Engineer: The target is a NUDIX hydrolase: MTMEEKTMKCERVYEGRIINVRVDTVELPDKKYSKREIVEHPGAVGIIPITSDKKIILVKQFRKPVEDILLEIPAGKIEPKEEPYVCALRELEEETGFKTDTVEKLLEFYTTPGFSNEIIHIYLAENLKEGIANPDEDENIDVVELSIEEAMEKINIGEIKDAKTIVAILTYFNLYNYK

The starting minibinder is: GMTLKELRREAFRVVLRVKKAMKGILRQQYDRAVREYGENNPIVDFYASLYPVARQIFKAMRATVRRVAAASGGSTKAMEALLRELRAILELLQ

Computed backbone of the complex, before any changes:
């Protein structure tokens, strides 16, 4: 007996700009059947950018589903046929105007696998450079810099609630600030 | 009214919204093409190839905001006109 649930029928019920929704009829043990509501997502990267004085660069972003402005690491969706590493370098520059030669993969995780295949790849970016095309202060007015201690406090008191941001900050703190 | 600095900021925010709208439309078409033709198909590759084009459009729009702001000499008229045009484009994409 396998834990896998074979899809017998797939019904696509929504095809959007961000997500697609399908309902699969799946086979369970003993020839029983059930439906699974599935949200398809292309996947994304998140980048934790660290300045030379060890500050974390975050962005403020209004998130309509929760009706709030959140503090988040720079992030963006992976484009068709784009490798996550390449996406991370691109999104860092697009979101913040900073560049770096390389990024370090920290981890990847599913955000809510009970109903979505969304996966987030987390990268560390150090040795940041302002590029020639780097937007000035007015172009990136939603950028905030926090010390690791300030970021940890904001997580503890609930002022940082974005999952990928919490994962990135805690992972960075554990790996590099543990000493 | 808004200052030139405030107009510049707002213009950049609208350009970001245009970028997101363009990429959202492209994602929707890409996903439909994959379902219809399969991942290894020239039509799917066509839609994938439009993402770099959208990136170029985004870069051009930001460059335009910078040029108009720099050329304004303290007047807000050109930035107000550019902002109206950017908002009109955004409305068409939503």

Analyst: Every structure and binding effect here is computed, not measured.

Engineer: Rate Arg62Gln+Arg66Ile as a change to the binder.

Analyst: Neutral, by prediction. Both arginines, on the binder's second helix, give up salt bridges to target Glu139. Ile66 rests against target Ala133, and binder Lys19 and Phe58 gain contacts that may compensate. The starting design remains the template.

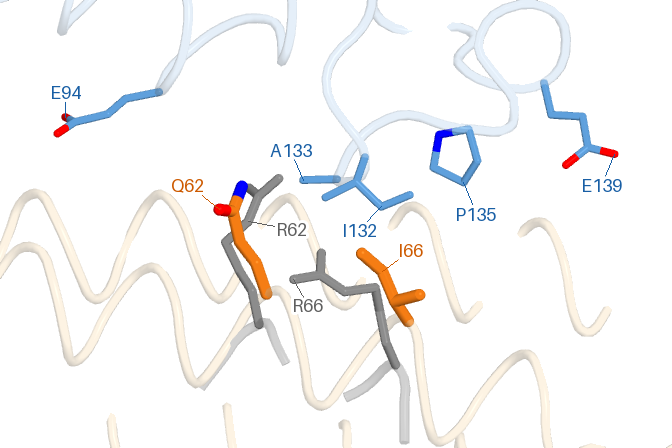
Arg62Gln+Arg66Ile near target Glu94, Ala133 and Glu139, with old side chains gray, new ones orange and target residues blue. Each close-up shows one of several predicted models, with close polar atoms joined by dashes; the description keeps to bonds found in a majority of the models.

Engineer: Following Glu39Asp, how does the binder compare with the template?

Analyst: It is predicted to bind comparably, so the template stands. Either acid in this binder loop only grazes target Lys81, leaving little to lose by shortening it.

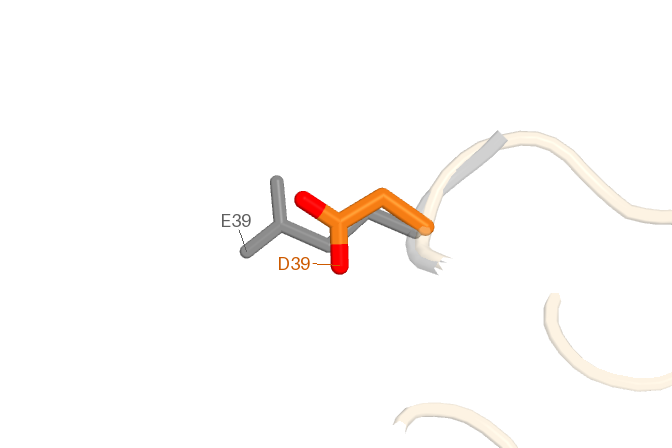
Glu39Asp, with no target residue close enough to draw.

Engineer: Would Arg9Ala+Asp31Asn be an upgrade?

Analyst: No, the prediction is more of a wash, and neither is kept. On the binder's first helix, Ala9 loses most of arginine's contact with target Ile141, and Asn31 drops the hydrogen bond to target Asn20. Neither interaction seems essential.

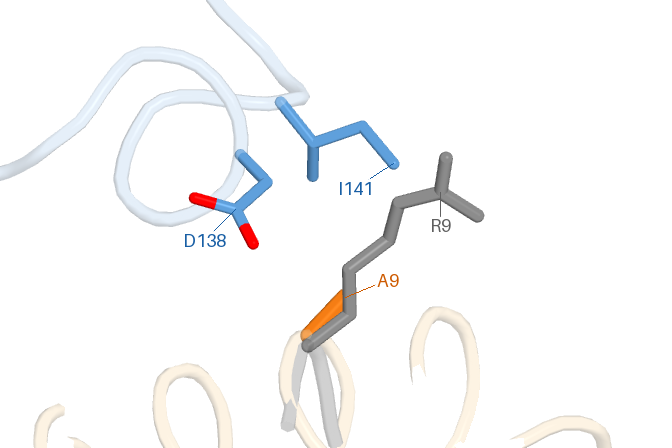
Arg9Ala beside target Asp138 and Ile141.

Engineer: Is binding impaired by Asp31Ala+Glu39Phe?

Analyst: Yes, it is computed to be impaired, so both are dropped. Ala31 cannot hydrogen-bond to target Asn20, and Phe39 finds no steady partner. Binder Arg27 also loses its hold on target Pro80 and the Ile78 backbone. Since the Asn20 bond was dispensable in the previous design, that wider disturbance may matter more, though neither change can be singled out.

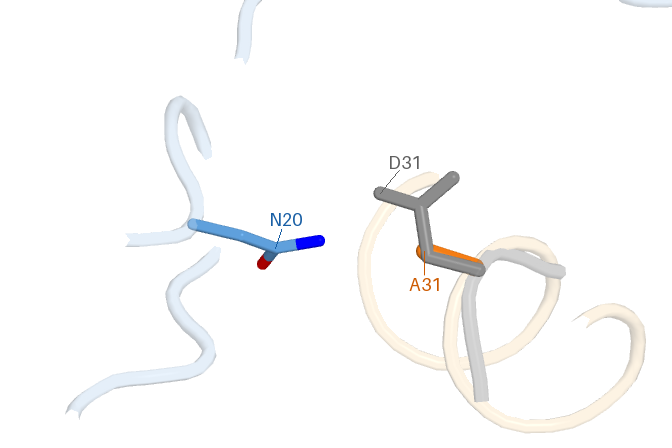
Asp31Ala beside target Asn20.

Engineer: Does Tyr30Val sacrifice binding strength?

Analyst: No, predicted strength is preserved. Valine lies against target Pro80 as tyrosine does, suggesting that a small nonpolar group is enough for this loop proline. The template keeps tyrosine.

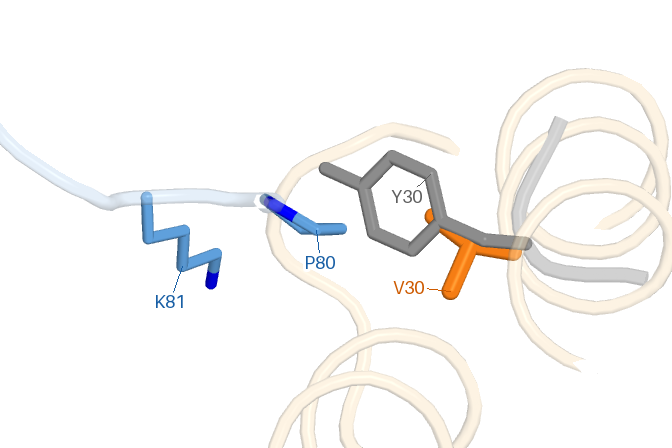
Tyr30Val beside target Pro80 and Lys81.

Engineer: What is the expected effect of Arg55Trp?

Analyst: It is expected to diminish binding, so arginine stays. From the second helix, Arg55 forms salt bridges with target Glu79 and Glu94, despite sitting near the target's positive Arg90. Tryptophan lies against target Glu93 and Glu94 but offers no charge, which this acidic patch probably needs here.

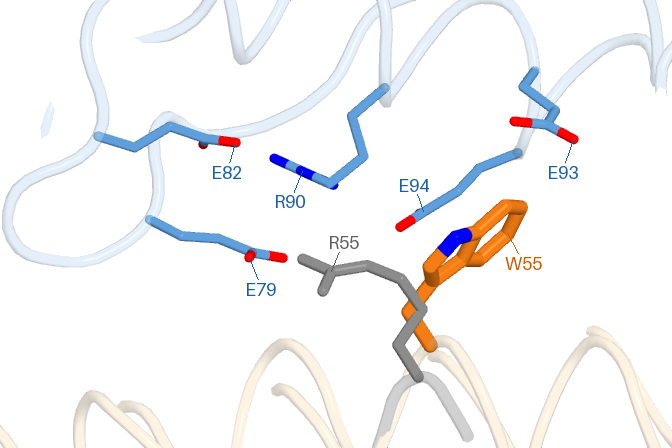
Arg55Trp among target Glu79, Arg90, Glu93 and Glu94.

Engineer: How do you rate Gly24Met+Gln28Arg?

Analyst: Harmful, the predictions say, and neither is kept. Met24 adds contact with target Arg17 and Ile18. However, Gln28 hydrogen-bonds to the target's Glu15 backbone and fits against Gly16 and Arg17, while arginine hardly reaches them. Losing that fit may be the cost, or methionine may crowd the site.

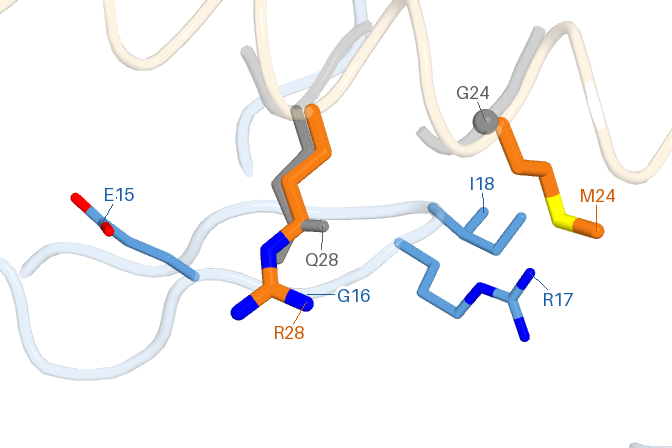
Gly24Met+Gln28Arg beside target Glu15, Gly16, Arg17 and Ile18.

Engineer: With Glu36Ala+Phe58Trp, how does the binder compare?

Analyst: It is predicted to bind better, and becomes the template. Phe58, on the second helix, has no steady target contact, whereas the larger tryptophan reaches target Glu94. Position 36 stays clear of the target either way. The new contact is a plausible cause, but removing a negative charge could also help against so acidic a surface.

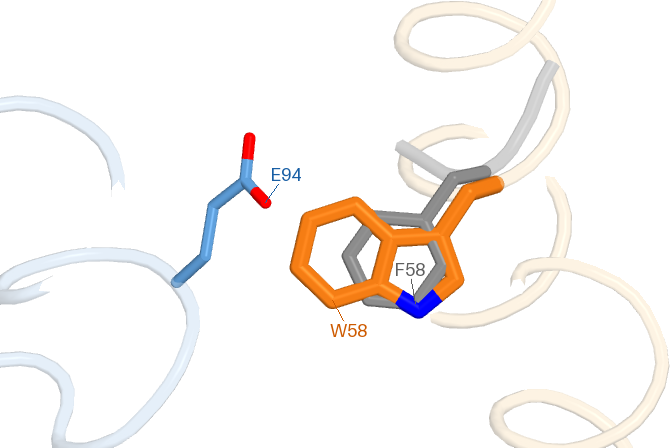
Phe58Trp beside target Glu94.

Engineer: Suppose someone swaps in Arg13Gln+Asp45Glu. Is that an upgrade?

Analyst: No, a wash by prediction, so the template holds. In this template Arg13 only brushes target Ile141 and Asp142, so glutamine gives up little. Glu45 keeps aspartate's salt bridge to target Lys81.

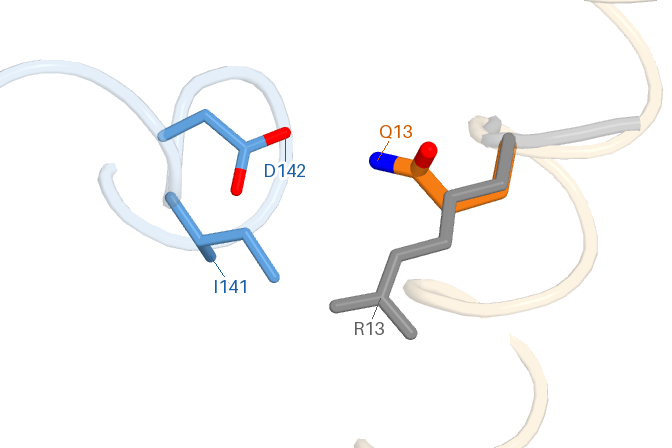
Arg13Gln beside target Ile141 and Asp142.

Engineer: Does Lys19Tyr impair binding?

Analyst: Not at all; predicted binding is enhanced, and tyrosine joins the template. Lysine's salt bridge from the first helix to target Glu94 gives way to a hydrogen bond plus close packing. Binder Lys20 gains a salt bridge to target Glu95, and binder Arg55 switches from target Glu79 to Glu93, easing away from the like charge of Arg90. The gain may come from both the ring's fit and this rearrangement.

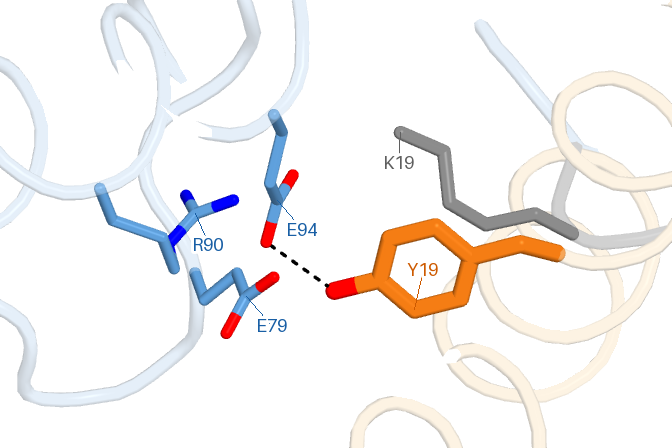
Lys19Tyr near target Glu79, Arg90 and Glu94.

Engineer: Does Tyr19Trp sacrifice strength?

Analyst: Yes, modelled strength falls, so tyrosine stays. Tryptophan loses the hydrogen bond and scarcely meets target Glu94. Binder Lys20 and Lys23 lose salt bridges to target Glu95 and Glu79, respectively. Aromatic bulk alone seems insufficient; tyrosine's shape and hydroxyl probably matter.

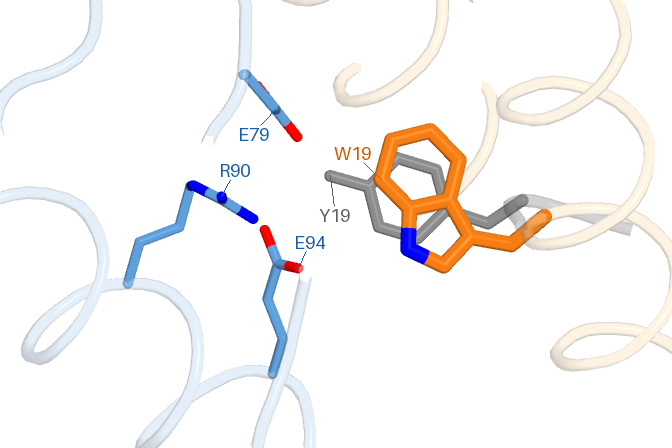
Tyr19Trp near target Glu79, Arg90 and Glu94.

Engineer: What should I expect from Gly24Asp+Arg27Asn?

Analyst: Weaker predicted binding, so both are discarded. Asp24 gains contact with target Arg17 and Ile18, but asparagine seems too short to replace Arg27, which lies against target Pro42 and Pro80 and hydrogen-bonds to the Ile78 backbone. Both designs that fill position 24 also alter a well-placed neighbor, so the blame cannot be divided.

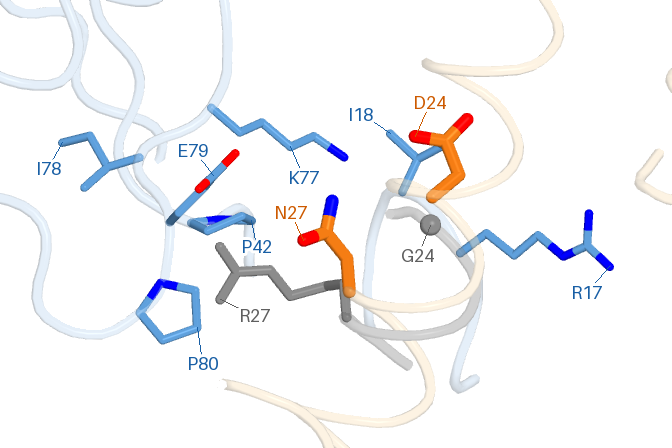
Gly24Asp+Arg27Asn near target Arg17, Ile18, Pro42, Ile78 and Pro80.

Engineer: Rate Ser75Lys.

Analyst: Most likely neutral, as computed, and it is not kept. Neither residue makes steady contact with the target from this binder loop.

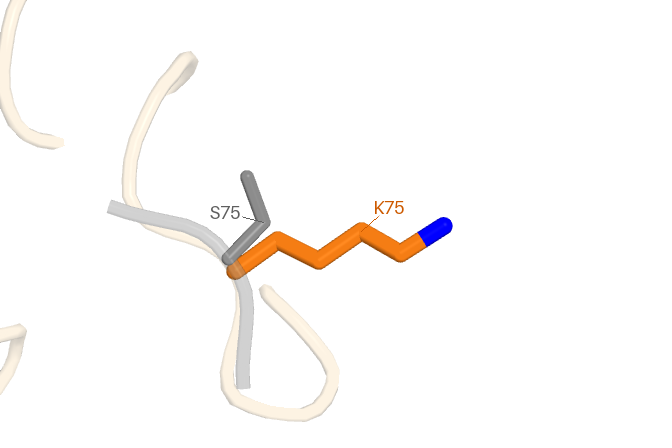
Ser75Lys, with no target residue close enough to draw.

Engineer: Following Arg62Lys, how does binding compare?

Analyst: It is modelled as comparable, and the template is unchanged. Lysine keeps the charge but loses the salt bridge to target Glu139. That bridge again looks dispensable, perhaps because binder Arg8 and Arg66 also serve this glutamate.

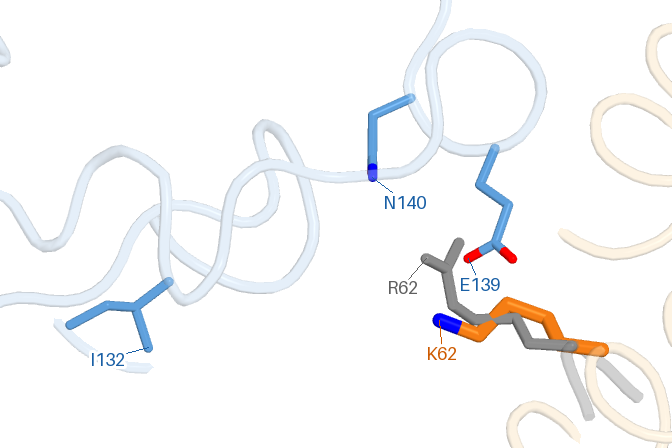
Arg62Lys near target Ile132, Glu139 and Asn140.

Engineer: Would Arg9Val be an upgrade?

Analyst: No, it is predicted to be about even, so it is left out. Valine keeps the contact with target Ile141 and adds one with Asp138. Arginine's charge appears unnecessary here.

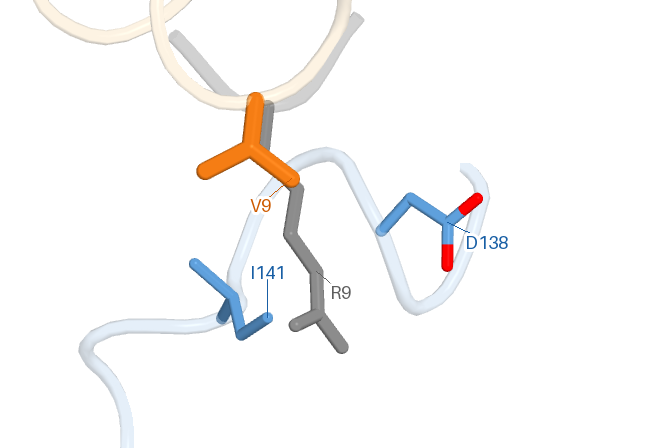
Arg9Val beside target Asp138 and Ile141.

Engineer: Is binding impaired by Arg9Gln+Arg62Lys?

Analyst: No, it is expected to be preserved. Gln9 trades contact with target Ile141 for a hydrogen bond to Asp138, while Lys62 again lets go of target Glu139. Neither change carries forward.

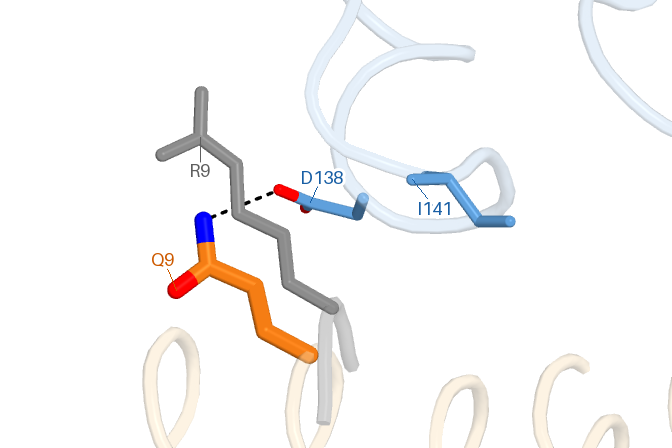
Arg9Gln beside target Asp138 and Ile141.

Engineer: Does Arg9Gln+Met61Leu cost any strength?

Analyst: No, computed strength holds, and so does the template. Here Gln9 rests against target Asp138 and Ile141 without the hydrogen bond. Neither methionine nor leucine at 61 steadily touches the target.

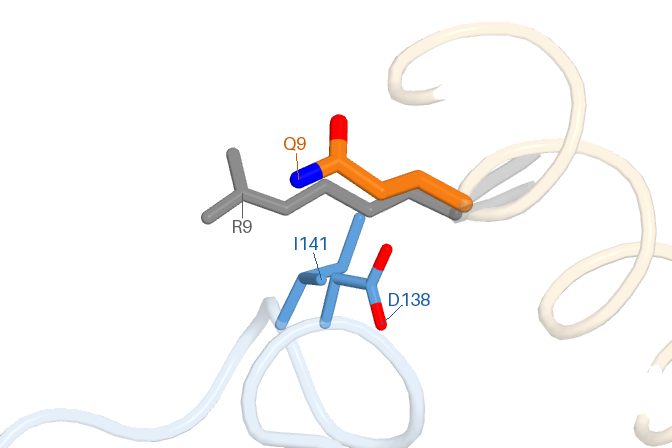
Arg9Gln, from the design with Met61Leu, beside target Asp138 and Ile141.

Engineer: What is the expected effect of Tyr19Thr+Arg62Glu?

Analyst: It is expected to diminish binding, and the template stays. Threonine loses tyrosine's grip on target Glu94. Glu62 gives up target Glu139 for contact with Ile132 and Ala133, while binder Arg8 loses its bridges to target Asp136 and Asp138. Losing the ring and placing an acid near acids could both contribute.

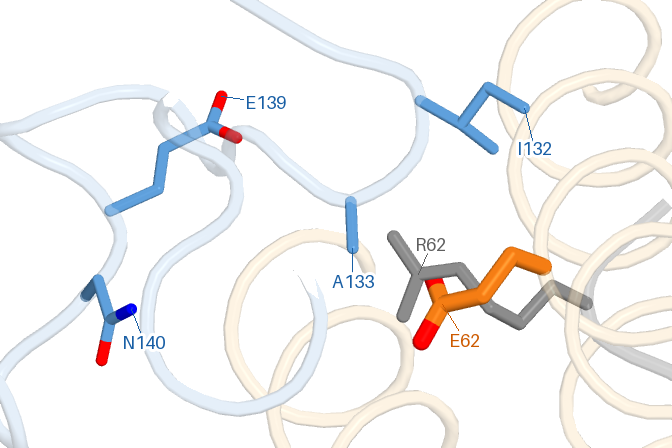
Arg62Glu near target Ile132, Ala133, Glu139 and Asn140.

Engineer: Which design is best overall?

Analyst: The one carrying Lys19Tyr+Glu36Ala+Phe58Trp, predicted to bind far better than the start, with a confidently modelled interface: GMTLKELRREAFRVVLRVYKAMKGILRQQYDRAVRAYGENNPIVDFYASLYPVARQIWKAMRATVRRVAAASGGSTKAMEALLRELRAILELLQ

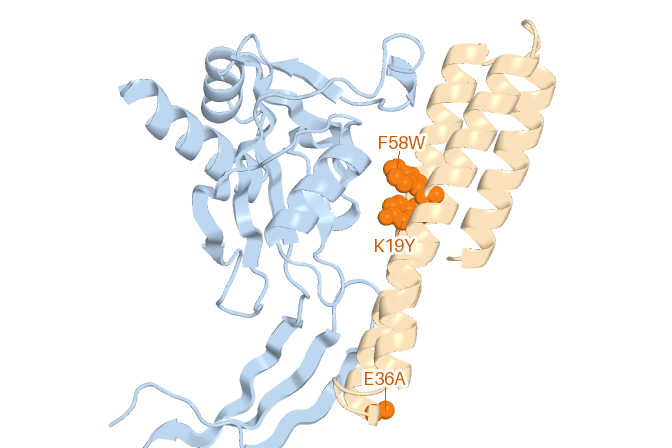
The final complex, with the target pale blue, the binder pale orange and side chains that differ from the start as orange spheres.

Engineer: What does this target want from a binder?

Analyst: The predictions favor aromatic contact with target Glu94, surrounded by positive charge. On the binder, that means tyrosine at 19 to hydrogen-bond and pack, tryptophan at 58, which arrives together with Ala36, and arginine at 55. Binder Lys20 and Lys23 add salt bridges to the same acidic patch.

They also favor keeping binder Arg27 against the target's Ile78 and Pro80 loop, and Gln28 along target Glu15 to Arg17, although the evidence for both comes from paired changes. Binder Arg8, never changed itself, engages target Asp136, Asp138 and Glu139. Binder position 9 tolerates varied side chains, 30 accepts valine, 45 takes either acid, and 62 can do without its salt bridge.

The predictions argue against tryptophan at 19 or 55. Less certainly, because the changes come in pairs, they disfavor threonine at 19 with an acid at 62, alanine at 31 with phenylalanine at 39, and filling position 24 while replacing Arg27 or Gln28.